# Fitting a nanobody to a bacterial nucleotidyltransferase domain

A phenylalanine sits where helices meet strands on the target, a bacterial polymerase beta nucleotidyltransferase domain-containing protein. The trials below compare nanobody variants directed at this surface. All structures and binding effects come from computation rather than measurement.

Target sequence: MLKYGLPPDQIEKIQAIFAKYPQVKRVLLYGSRAKGDYRNGSDIDLTLLGESLDLAVQFDLENELDDLLLPYKIDLSIFQHIDNPSLLAHIQRVGLPFFVRSENVVQV

Starting nanobody: EVQLVESGGGLVQPGRSLTLSCAASGFTSSIDYVGWYRQAPGKQRELVAAINSGNLVYADSVKGRFTISRDNAKNSIYLQMNSLRPEDTALYYCAAFDVLTTESYWGQGTQVTVSS

Predicted structure:
Amino acid sequence: MLKYGLPPDQIEKIQAIFAKYPQVKRVLLYGSRAKGDYRNGSDIDLTLLGESLDLAVQFDLENELDDLLLPYKIDLSIFQHIDNPSLLAHIQRVGLPFFVRSENVVQV
Amino acid sequence: EVQLVESGGGLVQPGRSLTLSCAASGFTSSIDYVGWYRQAPGKQRELVAAINSGNLVYADSVKGRFTISRDNAKNSIYLQMNSLRPEDTALYYCAAFDVLTTESYWGQGTQVTVSS
Repeated sequence: MLKYGLPPDQIEKIQAIFAKYPQVKRVLLYGSRAKGDYRNGSDIDLTLLGESLDLAVQFDLENELDDLLLPYKIDLSIFQHIDNPSLLAHIQRVGLPFFVRSENVVQV
Repeated sequence: EVQLVESGGGLVQPGRSLTLSCAASGFTSSIDYVGWYRQAPGKQRELVAAINSGNLVYADSVKGRFTISRDNAKNSIYLQMNSLRPEDTALYYCAAFDVLTTESYWGQGTQVTVSS
């Protein structure tokens, strides 16, 4: 069964990359896949929320996501750095949880 | 419980100023996005101004005329609106977003009408 127009195994592969980075606490999906008006080749629009997120972390994530060789463009941003008013409003209106880090599984 | 209550709307002539206030209660430290939105009849709600993790964000149509500010001691969010135009006529909403829970909170709105 597809979620956001994506096969579950592809979603799991993307989520597994996010799980490797403790700085990433949540990821929101927005854009056409969150609205439900996507096409087969539509981008996967994701924004990161968390602590100590910076361009170095974003760059590492983009490289790992590119290495998945998925047939989609993954557009990645850090929510707390967004200064585009239309984008902020869009994310607040349509944003869906894509990844949520469980605090209970963080190492003791 | 997070609550937002707007005030300060009214009827004003073009070129005049208004200050909108948003009384906030129940905020947690994780509410790191606050903003003012507006909706004119027949149009979509749009972001006017926001404070996103300390960064000020303004719609192009209000840059240089509107100023958002926050007074944590008074639990209040303000929108100073100068040089008002008829195009600024709208219902103005205060909003907040909790970056940890990803929940959004909205006020009831306050009407601003700019007309001769």

Numbering runs sequentially along each chain rather than following an antibody scheme. Substitutions are always in the binder and are made on the current lead, initially the starting nanobody.

## Trial 1: Tyr33Asn + Asn52Leu

What happens when CDR1 loses a ring and CDR2 trades an amide for a hydrocarbon?

Result: Predicted affinity falls sharply. Tyr33 had rested against target Leu88, while Asn52 hydrogen-bonded to the target backbone at Phe79 and Ile82. Leucine's side chain cannot make those bonds, a plausible cost, but the variant has no reliable pose to inspect.

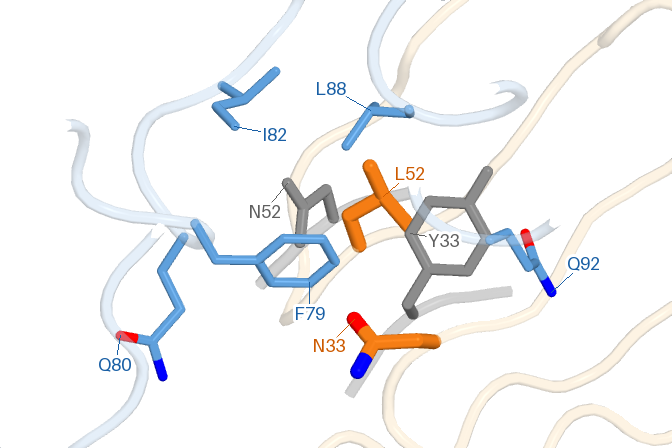
Asn52Leu and Tyr33Asn (old side chains gray, new orange) with target Phe79, Ile82 and Leu88 (blue). In every panel, a dashed line is a polar contact in that particular model; the description keeps to bonds found in a majority of the models.

## Trial 2: Tyr33Arg + Asn52Leu + Asn55Asp

How does Leu52 fare alongside new charges in CDR1 and CDR2?

Result: The variant ranks far lower and cannot be placed with confidence. Asn55 had only grazed target Gln80. Likelier liabilities are the missing Asn52 amide and a charge beside the target's nonpolar Leu88.

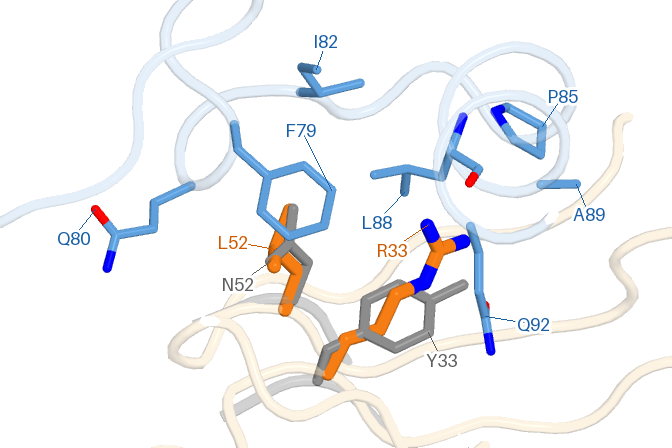
Asn52Leu and Tyr33Arg laid onto the earlier pose, with target Phe79, Ile82 and Leu88.

## Trial 3: Asn52Phe + Tyr58Trp + Leu100Lys

What do bulkier CDR2 residues and a CDR3 lysine do?

Result: They are predicted to impair binding severely. Tyr58 and Leu100 had merely brushed target Pro85 and Arg26, respectively, so suspicion falls on replacing the hydrogen-bonding Asn52. Lysine might also repel that arginine, though no dependable structure shows it.

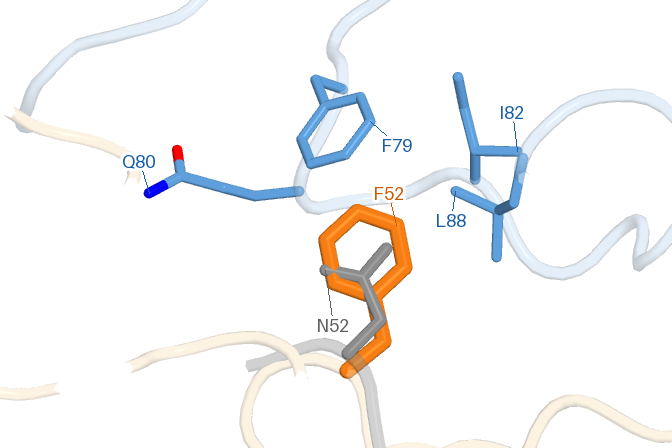
Asn52Phe laid onto the earlier pose, with target Phe79 and Ile82.

## Trial 4: Tyr33Trp + Asn52Tyr + Ala96Tyr

How does the site respond to a large aromatic in each CDR?

Result: This is a much poorer predicted binder, with an uncertain pose. Ala96 had no consistent target contact. Crowding around target Phe79 and Leu88, where Asn52 and Tyr33 sat, is one possible cause.

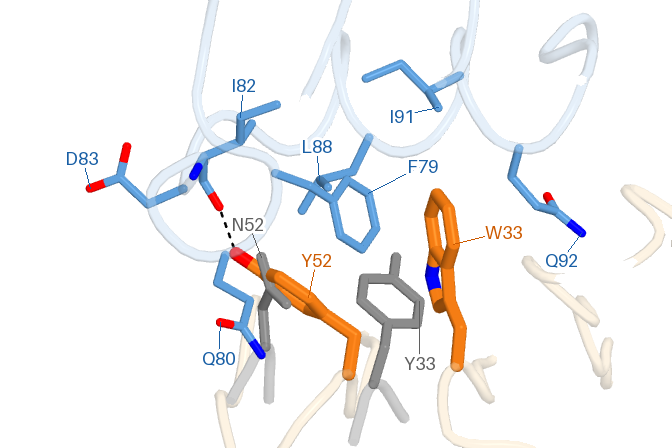
Asn52Tyr and Tyr33Trp with target Phe79, Ile82 and Leu88.

## Trial 5: Ala96Leu + Val99Met + Ser104Val

What follows from adding nonpolar bulk to CDR3?

Result: Predicted affinity drops steeply, and no convincing complex emerges. Val99 had lightly touched target Arg26, Leu49, Phe79 and Gln80. Ser104 had hydrogen-bonded to target Gln92, so losing its hydroxyl may contribute.

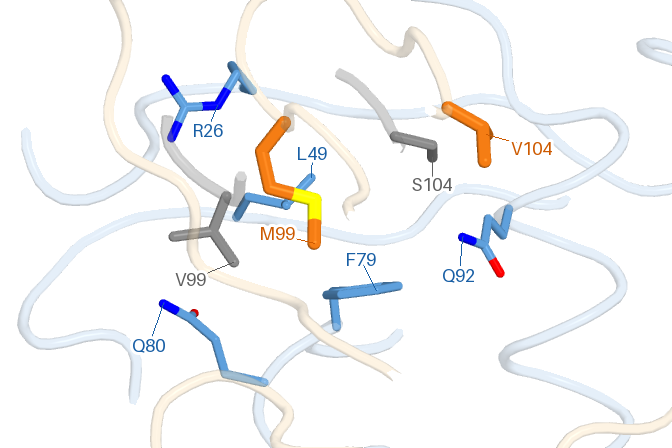
Val99Met and Ser104Val with target Arg26, Phe79 and Gln92.

## Trial 6: Asn52Val + Val57Trp

How do two hydrophobic substitutions confined to CDR2 rank?

Result: They rank far lower, with no trustworthy pose. Val57 had nestled against target Asp83, Pro85 and Leu88, where tryptophan may be too large. Valine at 52 also lacks a polar group for the target backbone.

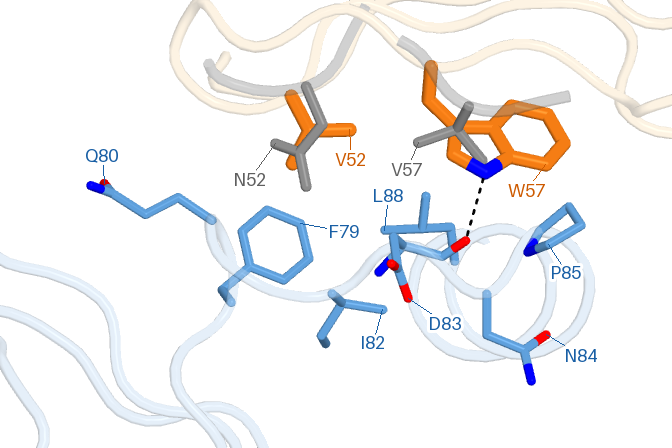
Val57Trp and Asn52Val with target Phe79, Asp83, Pro85 and Leu88.

## Trial 7: Asn52Asp + Ser53Arg + Tyr58Arg

What if CDR2 takes on charges instead?

Result: Predicted binding is greatly impaired, and the new contacts are unresolved. Ser53 and Tyr58 had only skimmed target Gln80 and Pro85. Aspartate resembles Asn52 in shape, but its charged side chain cannot donate hydrogen bonds to backbone carbonyls, which may matter here.

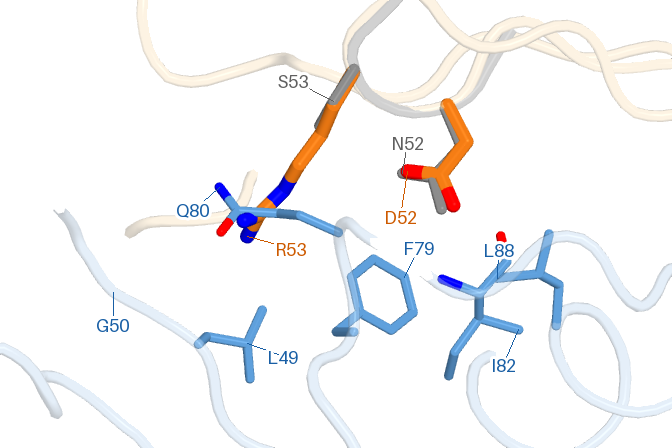
Asn52Asp and Ser53Arg laid onto the earlier pose, with target Phe79, Gln80 and Ile82.

## Trial 8: Tyr33Phe + Asn52Gly + Ser104Asp

What comes of trimming CDR1 and CDR2 side chains while adding an acid to CDR3?

Result: The design is a far poorer predicted binder, without a settled pose. Phenylalanine keeps the ring that met target Leu88. However, glycine removes the amide that bonded to the target backbone, and aspartate may disturb the bond to target Gln92.

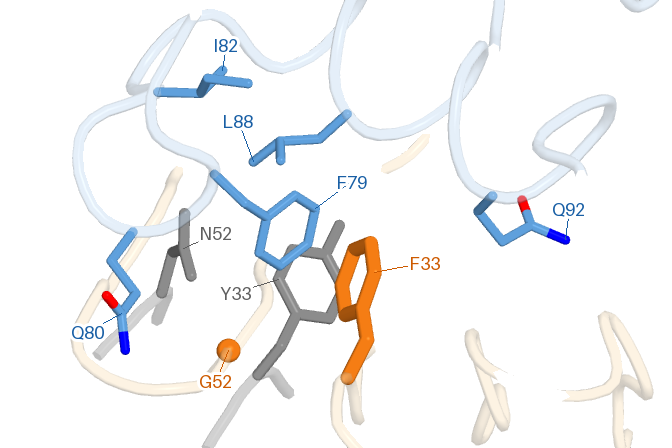
Tyr33Phe and Asn52Gly with target Phe79, Ile82 and Leu88.

## Trial 9: Phe97Leu + Val99Thr

What happens when CDR3 gives up a ring and gains a hydroxyl?

Result: Predicted affinity rises sharply, making this the current lead. Where Val99 made only glancing contact, Thr99 hydrogen-bonds to target Arg26 and leans on target Leu49. Threonine is valine's size, so it plausibly adds a polar partner without crowding. Position 97 shifts from target Phe79 to Gln92, and neither substitution can be credited alone.

Elsewhere, binder Thr102 and Ser104 gain bonds to the backbone of target Gly95 and Gln92. Binder Asn52 loses its bond to target Ile82 but settles against Phe79.

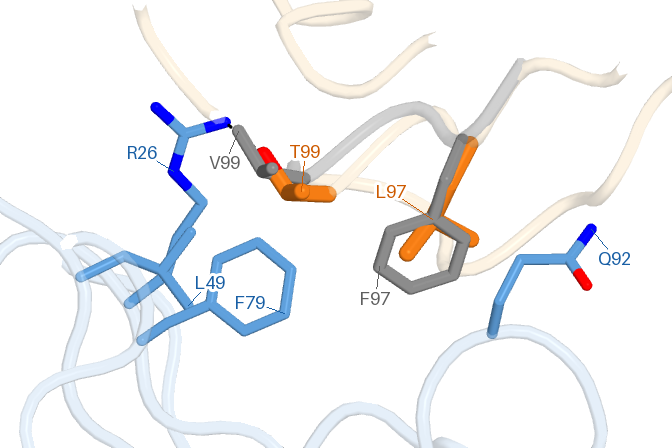
Val99Thr and Phe97Leu, the old binder laid onto the new pose, with target Arg26, Leu49, Phe79 and Gln92.

## Trial 10: Tyr33Val + Asn52Thr + Val57Leu

How do branched side chains across CDR1 and CDR2 compare?

Result: The variant ranks higher and becomes the current lead. Val33 keeps tyrosine's contacts with target Phe79 and Leu88 but not Gln92. Thr52 gives up the backbone bond to target Phe79 and lies against both Phe79 and Leu88. Leu57 exchanges target Pro85 for Ile82.

Binder Asn55 moves its backbone partner from target Gln80 to Ile82, the backbone of binder Ala96 bonds to target Gln92, and Thr99 reaches target Phe79. Compact residues at 33 and 52 may let the loops reseat. Evidently Asn52 is replaceable in this setting.

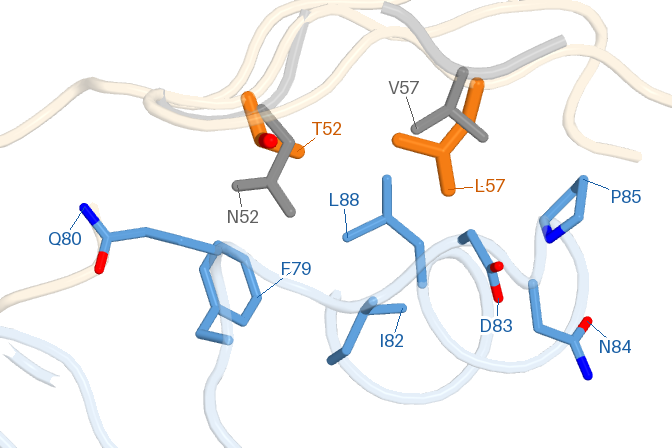
Val57Leu and Asn52Thr with target Phe79, Ile82, Asp83 and Leu88.

## Trial 11: Leu57Gln + Leu97Ile + Leu100Tyr

What is the effect of replacing three leucines in CDR2 and CDR3?

Result: Predicted affinity falls heavily, leaving no credible pose. Leu57 had met target Ile82, Asp83 and Leu88; Leu97, target Gln92; and Leu100, target Arg26 and Val100. Polar glutamine may suit its largely nonpolar patch poorly, though either CDR3 change could contribute.

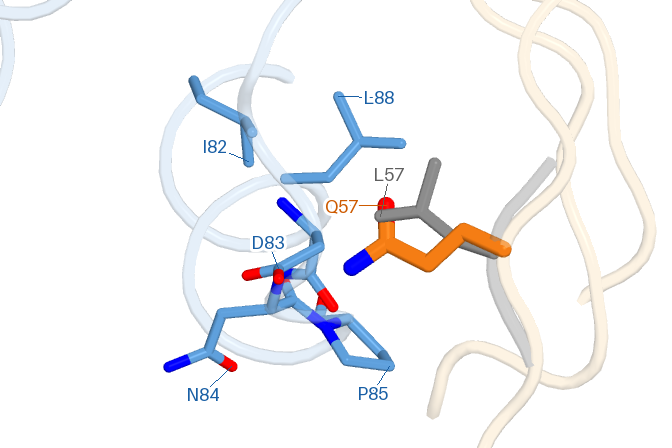
Leu57Gln laid onto the earlier pose, with target Ile82, Asp83 and Leu88.

## Trial 12: Ser30Gly + Thr52Asn + Leu100Val

What if asparagine returns to CDR2 while CDR1 and CDR3 residues shrink?

Result: This combination ranks much lower. Asn52 regains the backbone bond to target Phe79 but lacks threonine's contact with Leu88. Binder Val100 still meets target Arg26 but misses target Val100, and Gly30 loses a faint touch on target Arg26.

Binder Asn55 switches back from target Ile82 to Gln80, Leu57 leaves target Ile82, and Ser104 loses a bond to target Gln92. One recovered hydrogen bond apparently cannot offset these scattered losses.

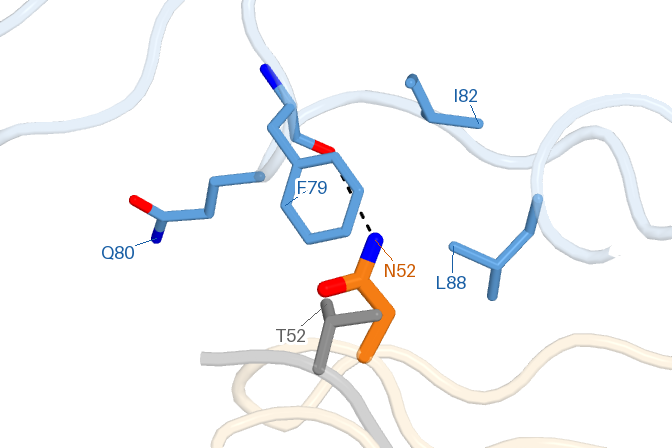
Thr52Asn with target Phe79, Gln80, Ile82 and Leu88.

## Trial 13: Thr99Tyr + Leu100Tyr + Ser104Leu

How does CDR3 fare with three larger side chains?

Result: The set is predicted to impair binding badly, and its placement is uncertain. It removes the small hydroxyl residues that bonded to target Arg26 and Gln92. Tyrosine's hydroxyl probably sits too far out to stand in for that of Thr99.

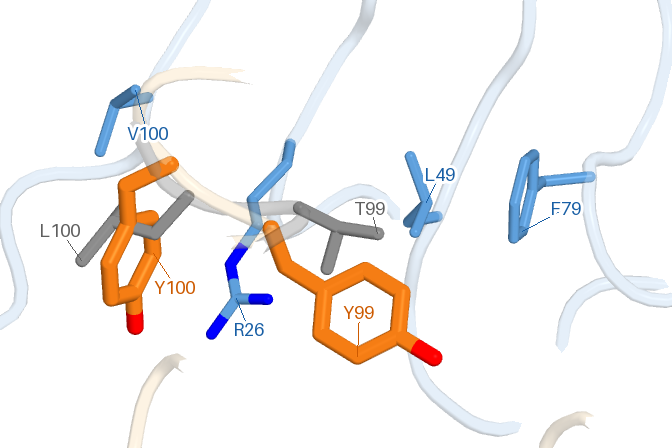
Thr99Tyr and Leu100Tyr laid onto the earlier pose, with target Arg26, Leu49, Phe79 and Val100.

## Trial 14: Val33Leu + Leu57Val + Leu97Phe

What does redistributing hydrophobic bulk among the CDRs do?

Result: It gives a better predicted binder, which becomes the current lead. Leu33 retains target Phe79 and Leu88, and Val57 trades target Ile82 for Pro85. Phe97 spans target Leu28, Ile91 and Gln92, where leucine met only Gln92.

Binder Asp32, Thr99 and Ser104 add packing against target Leu49, Leu28 and Gln92, respectively. This broader fit seems to outweigh the backbone hydrogen bonds lost by binder Ala96, Thr102 and Ser104. Phe97 originally lay against target Phe79, so its role appears to depend on its neighbours.

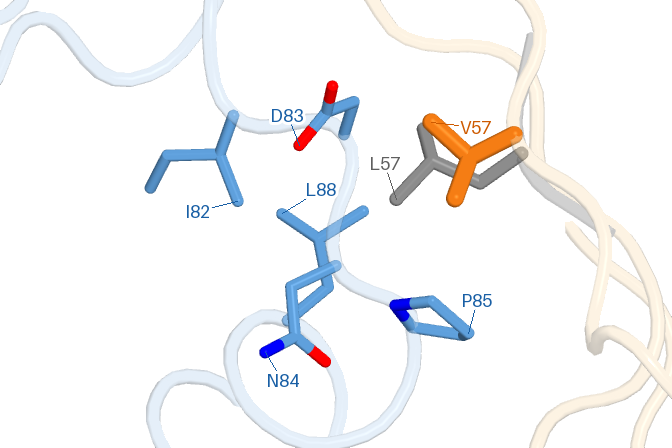
Leu57Val with target Ile82, Asp83, Pro85 and Leu88.

## Trial 15: Val57Ile + Thr99Met + Ser104Asn

How do modest enlargements in CDR2 and CDR3 compare?

Result: Predicted affinity falls a long way. Ile57 keeps valine's partners, and Asn104 adds a backbone bond to target Gln92. Met99 preserves threonine's packing but loses the hydrogen bond to target Arg26, a plausible cause. Binder Asp32 and Phe97 also lose contact with target Leu49 and Ile91, so the blame cannot be assigned to one change.

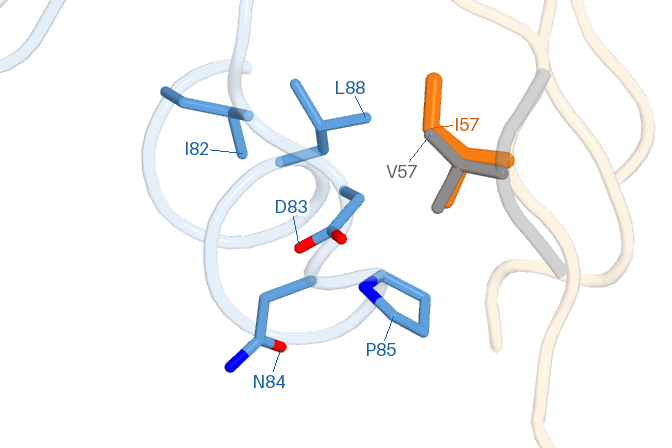
Val57Ile with target Asp83, Pro85 and Leu88.

## Trial 16: Ser30Glu + Leu33Lys + Leu100Asp

What do charged residues in CDR1 and CDR3 bring?

Result: The variant ranks far lower, with no reliable binding geometry. Ser30 and Leu100 lay near target Arg26, which acids might attract. Any such benefit is probably outweighed by putting charges where Leu33 covered target Phe79 and Leu88, and Leu100 covered target Val100.

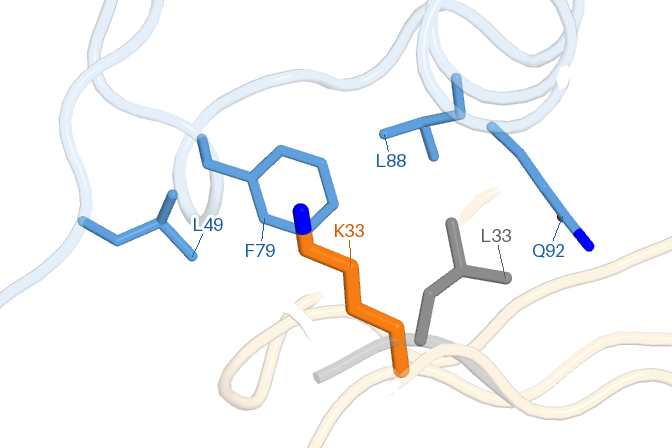
Leu33Lys laid onto the earlier pose, with target Phe79 and Leu88.

## What this target wants from a binder

The best design comes from trial 14. It ranks far above the start and differs from it by Tyr33Leu + Asn52Thr + Val99Thr.

Final sequence: EVQLVESGGGLVQPGRSLTLSCAASGFTSSIDLVGWYRQAPGKQRELVAAITSGNLVYADSVKGRFTISRDNAKNSIYLQMNSLRPEDTALYYCAAFDTLTTESYWGQGTQVTVSS

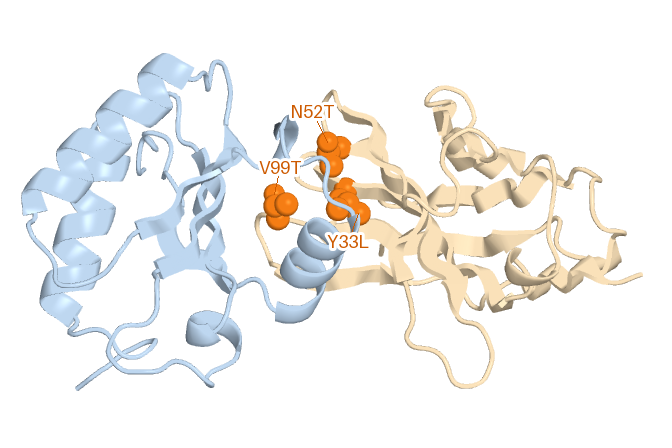
The final complex, target pale blue and binder pale orange, with side chains that differ from the start as orange spheres.

The predictions favor moderately sized side chains over target Phe79, Pro85 and Leu88, supplied by binder Leu33, Thr52, Val57 and framework Leu47. Binder Phe97 extends the packing to target Leu28 and Ile91, Leu100 covers target Arg26 and Val100, and Thr102 lies along target Gly95 to Pro97.

Around this core, they favor polar partners. Target Arg26 takes a hydrogen bond from binder Thr99 and a salt bridge from Asp32, while target Gln92 bonds to binder Tyr37 and Ser104. Binder Ser53 and Asn55 engage target Gln80 and the Ile82 backbone.

They disfavor charges at binder positions 33, 52 and 100, aromatic rings at 52, 57 and 99, and replacement of Thr99 or Ser104. Because every trial combines substitutions, these preferences are inferences from groups of changes.